Mutating a minibinder against bacteriophage Gp15

A lone tyrosine stood out on a helix of the Gp15 protein, from a bacteriophage of Bacillota. Around it lay a patch of hydrophobic side chains, bordered by acidic ones, and this was the site occupied by a 66-residue minibinder. Every structure and outcome described here was predicted by computer, and none has been tested in the lab.

Target sequence: MYPTHAEINGEIYPINTDYRVAKECYEIINDDTISDQERALAVIYKLFGFVPLENGEAFLDKASFFLTCGQKQENKSDEPPDFDVNEDEGFIEASFKSCYGVDLDEVNMHWWKFNDLIQGLDKHCILSRVREIRNYDLNEIKDPIQRSKMAEAQERLKLPERISTEEQEKIDEFDALFGGD

Starting binder: NIEKLRERFIEVILMYMDFKDPDFTPEEREEQREYLRNMDYNELFKLYYKYRIKLKPFKEELRRRR

Folding the sequences together gives this model.
Amino acid sequence: MYPTHAEINGEIYPINTDYRVAKECYEIINDDTISDQERALAVIYKLFGFVPLENGEAFLDKASFFLTCGQKQENKSDEPPDFDVNEDEGFIEASFKSCYGVDLDEVNMHWWKFNDLIQGLDKHCILSRVREIRNYDLNEIKDPIQRSKMAEAQERLKLPERISTEEQEKIDEFDALFGGD
Amino acid sequence: NIEKLRERFIEVILMYMDFKDPDFTPEEREEQREYLRNMDYNELFKLYYKYRIKLKPFKEELRRRR
């Protein structure tokens, strides 16, 4: 069910599956101080433990599949995410403790399992409440005072803007480094 | 392109050495460049990764130079 290896051109490569590795990969993906090619190499390095001299597009494709928990790019939602594994780290840790009795600092956890448990969090935990606030439609609040308070909460909990570059664009540029000879 | 990418990693590492040590001389810089040019590709990337991606103050300095 949860992948631990990727097959690339007949060879089997272990993946560093711990959720903290994936958190680092998302920090790299959102780092606007480095080029798309450098981000792709860093992500591959974190997940596979080395930087390939060939087949870079295949490695990146497997990295993308792993980081999106098996979600294909053509099926990607248009809606922005309502939580971030790095920005919401404290809310996530508190929620795992309150809901599951798990201290995330003390465990290794497969990235896909981590995401399954996020989806299973109780609606009353802090992360679920934060996500609810972020998604609330202000037009549904008639009282101007209550609407203003919700708007202030939304602003306080607002996630930073993400880099708009799509992984498909990175794949095309990245492939030129390895196979465009 | 792969050679161009290696030179990019080298230049970023040298910029880190400039950032960290204001007394880093051009002679020392050229010695380090030659050392880095002889480094295995994966070892070179590991060093680049450490300085470029993990070190926040250096990342901010590079941002200012854009």

The starting design met the target mainly through its third helix, with some help from L5 and R8 on its first. Along the third helix, binder Y41 and N42 lay by the target loop from F50 to L53. Binder F45, Y48 and Y49 faced the target helix carrying E38, L41, A42 and that tyrosine, Y45, while later residues reached the target loop from D31 to I34. Each variant was made from the current lead, meaning the best design so far, and compared with it. All mutations were in the binder.

Variant 1. Y to R at position 49, together with I to M at position 53, was expected to reduce affinity sharply. In the starting design, binder Y49 lay against target I28, A42, Y45 and K46 and hydrogen-bonded to E24, while binder I53 touched target I28 and I34. The variant could not be placed reliably on the target. A charged, flexible arginine was probably a poor substitute for a ring in such nonpolar surroundings, though either mutation could have contributed.

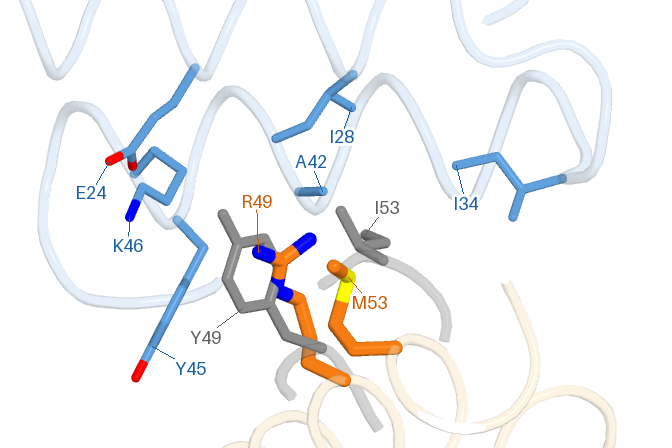
Y to R at position 49 and I to M at position 53, with old side chains in gray, new ones in orange, and target E24, I28, I34, A42, Y45 and K46 in blue. Each close-up shows one of several predicted models, with close polar atoms joined by dashes; a bond that most other predictions lack is treated as absent in the text.

Variant 2. Pairing R to Y at position 52 with F to K at position 58 was expected to enhance affinity. Binder R52 had hydrogen-bonded to target T33 and rested against T33 and I34. The tyrosine kept I34, but lay against target D31 and hydrogen-bonded to it. Position 58 made no lasting contact with either side chain. The binder also shifted, separating its L5 from close contact with target L41 and its I53 from target I28, and breaking the hydrogen bond from its Y49 to target E24. The tyrosine's fit against the loop was a plausible source of the gain, but it was not tested alone. Both mutations were carried forward in the new lead.

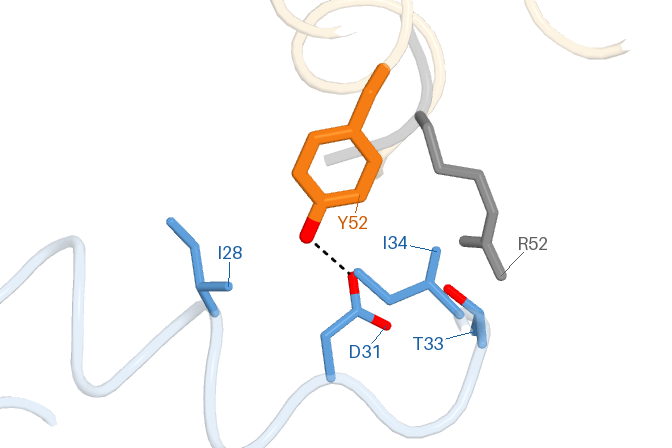
R to Y at position 52, beside target I28, D31, T33 and I34.

Variant 3. With N to D at position 1 and L to F at position 5, predicted affinity fell. Binder L5 had only grazed target Q37 and L41, and the larger phenylalanine settled against both. Binder D1 brushed target D181, bringing like charges near each other where the asparagine had made no steady contact. The pose moved, and binder Y52 no longer rested against target D31. Better packing in one place may have been outweighed by a poorer fit elsewhere.

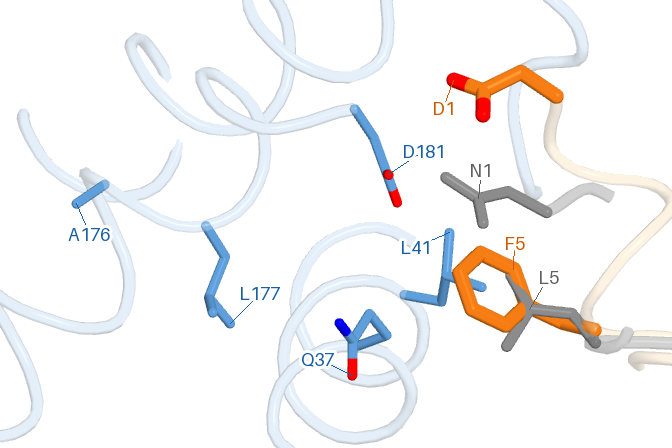
L to F at position 5 and N to D at position 1, with target Q37, L41, A176, L177 and D181.

Variant 4. Y to R at position 41 and K to Y at position 56 were expected to reduce affinity greatly. In the current lead, binder Y41 covered target V51 and L53, and binder K56 formed a salt bridge with target D31. No dependable binding pose emerged for the variant. It put a charge beside hydrophobic residues and removed one from beside an acid, and either mismatch might have mattered.

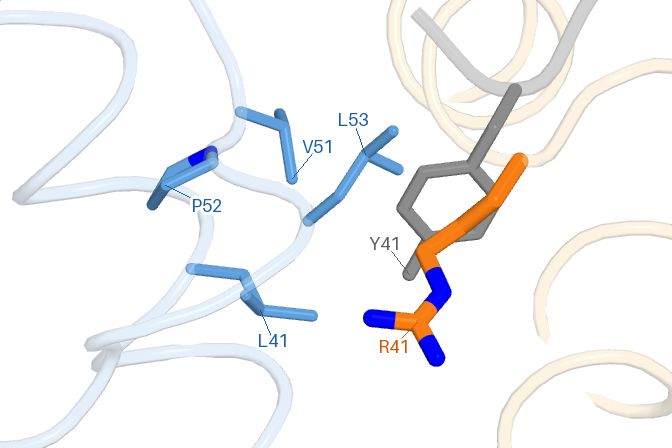
Y to R at position 41, near target L41, V51, P52 and L53.

Variant 5. Combining R to V at position 8 with Y to E at position 48 brought a large drop in expected affinity. Both original residues had leaned on target E38, the arginine forming a salt bridge and the tyrosine a hydrogen bond. The variant's position on the target was uncertain. A likely reason was that E38 lost its positive partner and was offered another negative charge instead.

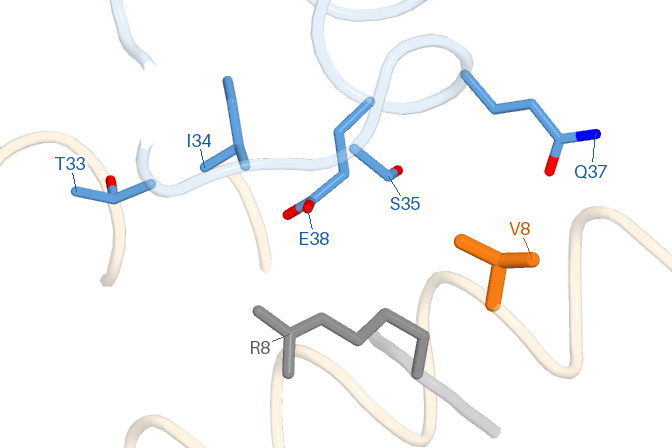
R to V at position 8, with target T33, I34, S35, Q37 and E38.

Variant 6. Y to Q at position 49, made alongside K to M at position 59, was expected to reduce affinity substantially. No convincing complex was predicted. Binder K59 had no steady partner in the current lead, whereas Y49 sat among target I28, A42, Y45 and K46. Suspicion therefore fell mainly on the glutamine, which is polar and lacks the broad face of a ring.

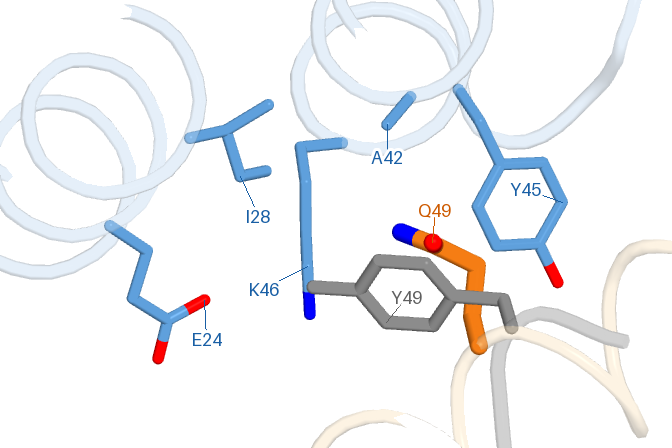
Y to Q at position 49, among target E24, I28, A42, Y45 and K46.

Variant 7. The mutations L to R at position 5 and K to T at position 59 lowered predicted affinity. Locally, little changed: the arginine skimmed target Q37 and L41 as the leucine had, and position 59 still had no regular contact. The binder shifted, however, and its Y52 lost both its hydrogen bond and its packing with target D31. That loss may explain the result, although the contacts did not reveal which mutation caused the movement.

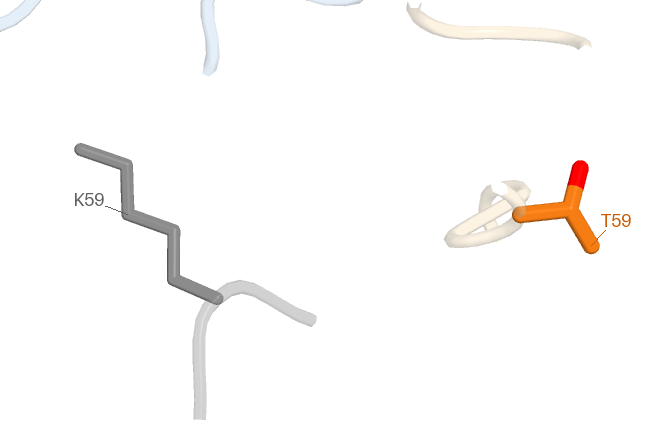
K to T at position 59, with the old binder laid onto the new pose and no target residue close enough to draw.

Variant 8. Y to L at position 49 and K to L at position 56 were together expected to reduce affinity steeply. They removed the ring beside target I28, A42, Y45 and K46 and the charge that paired with target D31, leaving no trustworthy pose. Hydrophobicity alone may not have been enough at position 49, but the loss of the lysine clouded that reading.

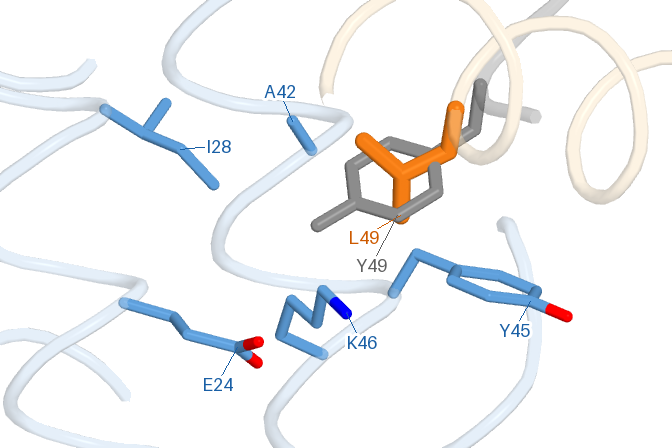
Y to L at position 49, facing target E24, I28, A42, Y45 and K46.

Variant 9. When Y to M at position 49 was joined by Y to M at position 52, modelled affinity fell a long way. The first tyrosine had covered the patch around target A42 and Y45, and the second had engaged target D31 and I34. The variant found no well-defined placement. Methionine is nonpolar, but it has neither a rigid ring nor a hydroxyl to offer D31, and those features were plausibly missed.

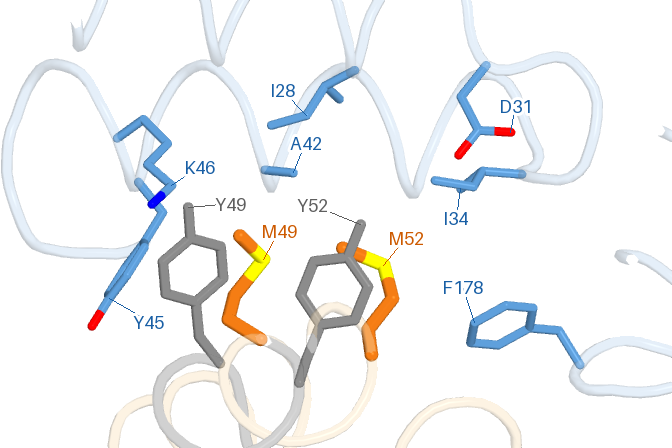
Y to M at positions 49 and 52, with target I28, D31, I34, A42, Y45, K46 and F178.

Variant 10. On its own, Y to N at position 49 was expected to reduce affinity severely. Swapping the ring that met target I28, A42, Y45 and K46 for a short, polar side chain was enough to leave the pose unresolved. This isolated a position that had previously changed only in pairs. Taken with the arginine, glutamine, leucine and methionine variants, it suggested that the patch preferred a large, flat aromatic group.

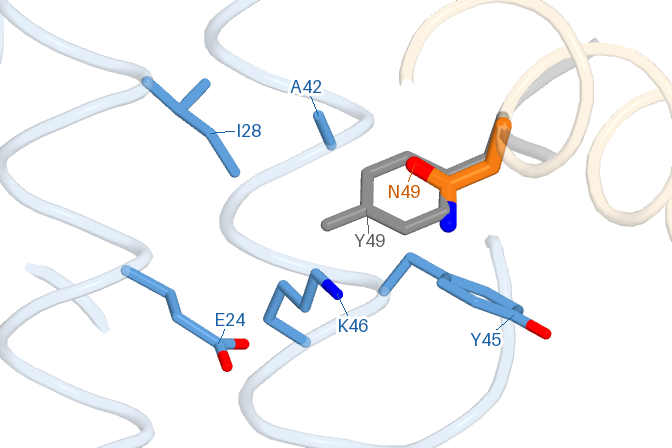
Y to N at position 49, next to target E24, I28, A42, Y45 and K46.

Variant 11. Another single mutation, Y to I at position 41, was expected to reduce affinity. The tyrosine had spanned target V51 and L53, while the isoleucine only just reached L53. The binder moved so that its I2 came against target L41 and V51, but this apparently did not compensate. A shorter, branched side chain seemed unable to cover the loop, despite being hydrophobic.

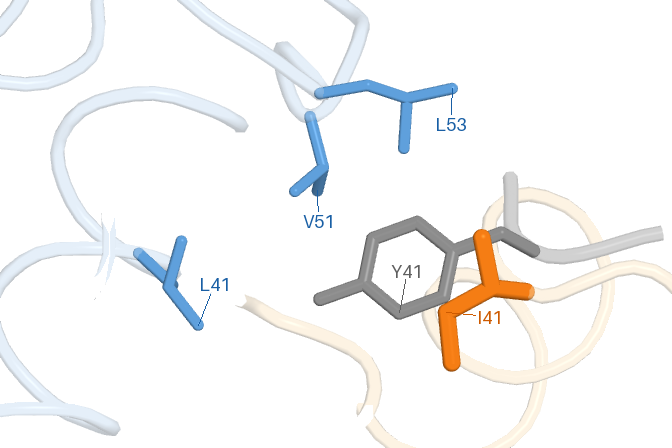
Y to I at position 41, beside target L41, V51 and L53.

Variant 12. For Y to N at position 48, the prediction was a large loss of affinity. Binder Y48 had lain along target E38 and hydrogen-bonded to it, and the variant could not be positioned with any certainty. Asparagine can also donate hydrogen bonds, so the problem was probably its shorter reach and smaller surface. Keeping binder R8, the other partner of E38, was not sufficient.

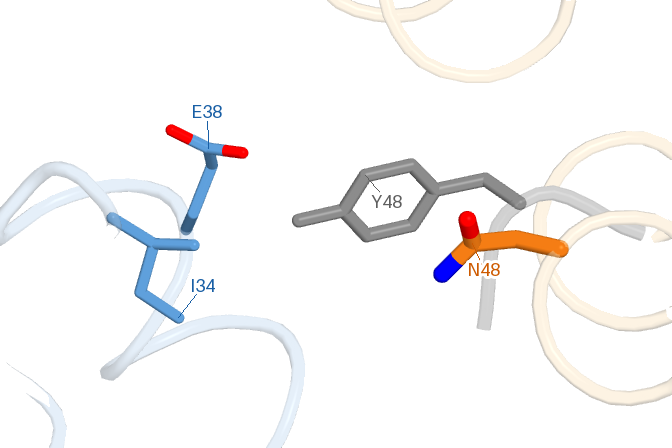
Y to N at position 48, with the variant laid onto the earlier design's pose near target I34 and E38.

Variant 13. K to R at position 59 was expected to enhance affinity. The lysine had made no persistent contact, but in a shifted pose the arginine formed a salt bridge with target D31 and a hydrogen bond with target T33. As the charge was unchanged, the benefit probably came from arginine's longer reach and its broad array of hydrogen bond donors. This variant became the current lead.

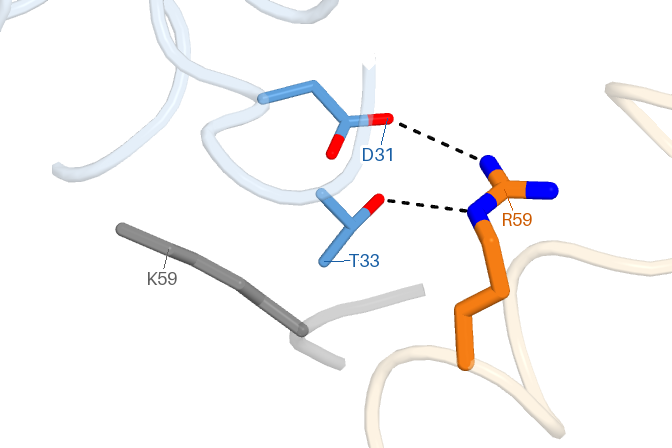
K to R at position 59, with the old binder laid onto the new pose beside target D31 and T33.

Variant 14. N to S at position 1, combined with P to A at position 57, raised expected affinity. Binder N1 had lightly touched target L177 and D181, whereas the serine had no steady contact, and neither did either residue at position 57. Elsewhere, binder K56 gained a hydrogen bond to the backbone of target E27, and binder L5 lost its packing against target L177. Proline disrupts helical hydrogen bonding, so alanine may have steadied the third helix, but the contacts gave no direct explanation and neither mutation was tried separately. Both passed into the current lead.

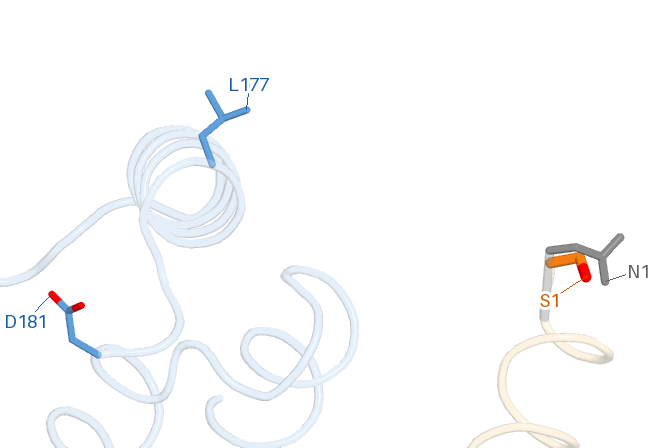
N to S at position 1, near target L177 and D181.

Variant 15. F to W at position 45 and K to N at position 56 were expected to reduce affinity markedly. Binder F45 had nestled among target L41, A42, Y45 and V51, and binder K56 had reached the backbone of target E27. No reliable arrangement was found for the variant. Tryptophan may have been too bulky for the hydrophobic centre, asparagine too short to reach E27, or both.

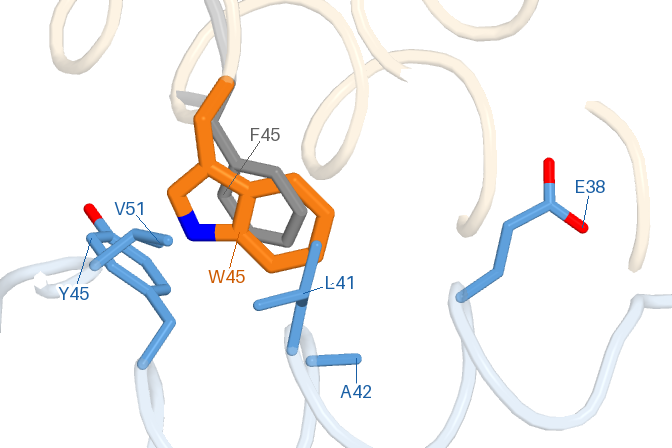
F to W at position 45, among target E38, L41, A42, Y45 and V51.

Variant 16. With R to K at position 8 and K to F at position 46, predicted affinity dropped far below that of the current lead. Binder R8 had pressed against target E38 and formed a salt bridge with it, while the binder's K46 had only brushed target Y45. The variant's binding mode was unclear. Lysine kept the charge at position 8 but perhaps not the geometry, and the new phenylalanine could also have been responsible.

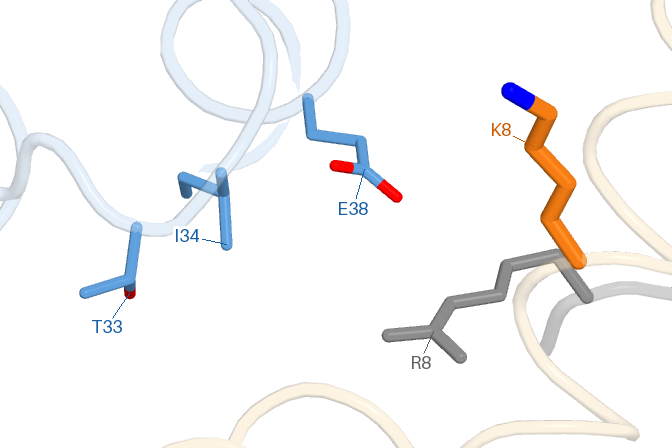
R to K at position 8, with target T33, I34 and E38.

Variant 17. N to D at position 42 was expected to reduce affinity drastically. Binder N42 had hydrogen-bonded to the backbone of target V51, whereas the aspartate made only glancing contact with target F50 and V51. The two side chains are nearly the same size, but aspartate lacks the amide hydrogens that can bond to a backbone carbonyl. Losing that donor, and placing a charge beside a hydrophobic loop, probably accounted for the result.

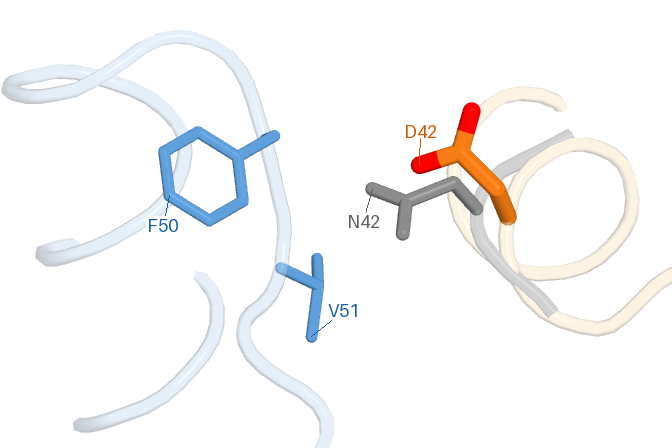
N to D at position 42, beside target F50 and V51.

The best design overall was variant 14, with a confidently modelled interface and a predicted affinity far better than the starting design's. It carried N to S at position 1, R to Y at position 52, P to A at position 57, F to K at position 58 and K to R at position 59.

Final binder: SIEKLRERFIEVILMYMDFKDPDFTPEEREEQREYLRNMDYNELFKLYYKYYIKLKAKREELRRRR

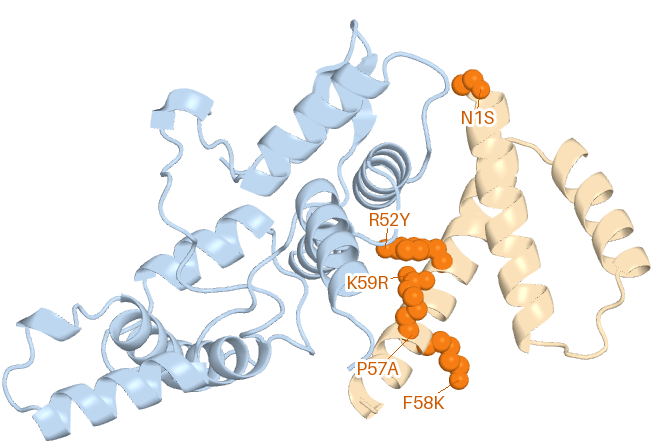
The whole final complex, with the target in pale blue, the binder in pale orange and the side chains that differ from the start as orange spheres.

Against this target, the predictions favored a helix with an aromatic face. Binder F45 and Y49 covered the hydrophobic centre around target A42 and Y45, and binder Y41 spanned target V51 and L53. Specific polar partners flanked them: an amide at binder position 42 for the backbone of target V51, and binder R8 and Y48 for target E38. Single mutations supported the choices at positions 41, 42, 48 and 49, while the evidence for positions 8 and 45 came only from pairs.

Farther along the helix, the predictions favored long hydrogen bond donors. In the final complex, binder Y52 met target D31 and I34, binder K56 reached the backbone of target E27, and binder R59 held target T33, although its salt bridge to D31 was no longer seen. The changes to avoid, on these predictions, were replacing the interface tyrosines with smaller or more flexible side chains, putting acids opposite target E38 or the V51 loop, and shifting the binder in ways that drew its Y52 away from target D31.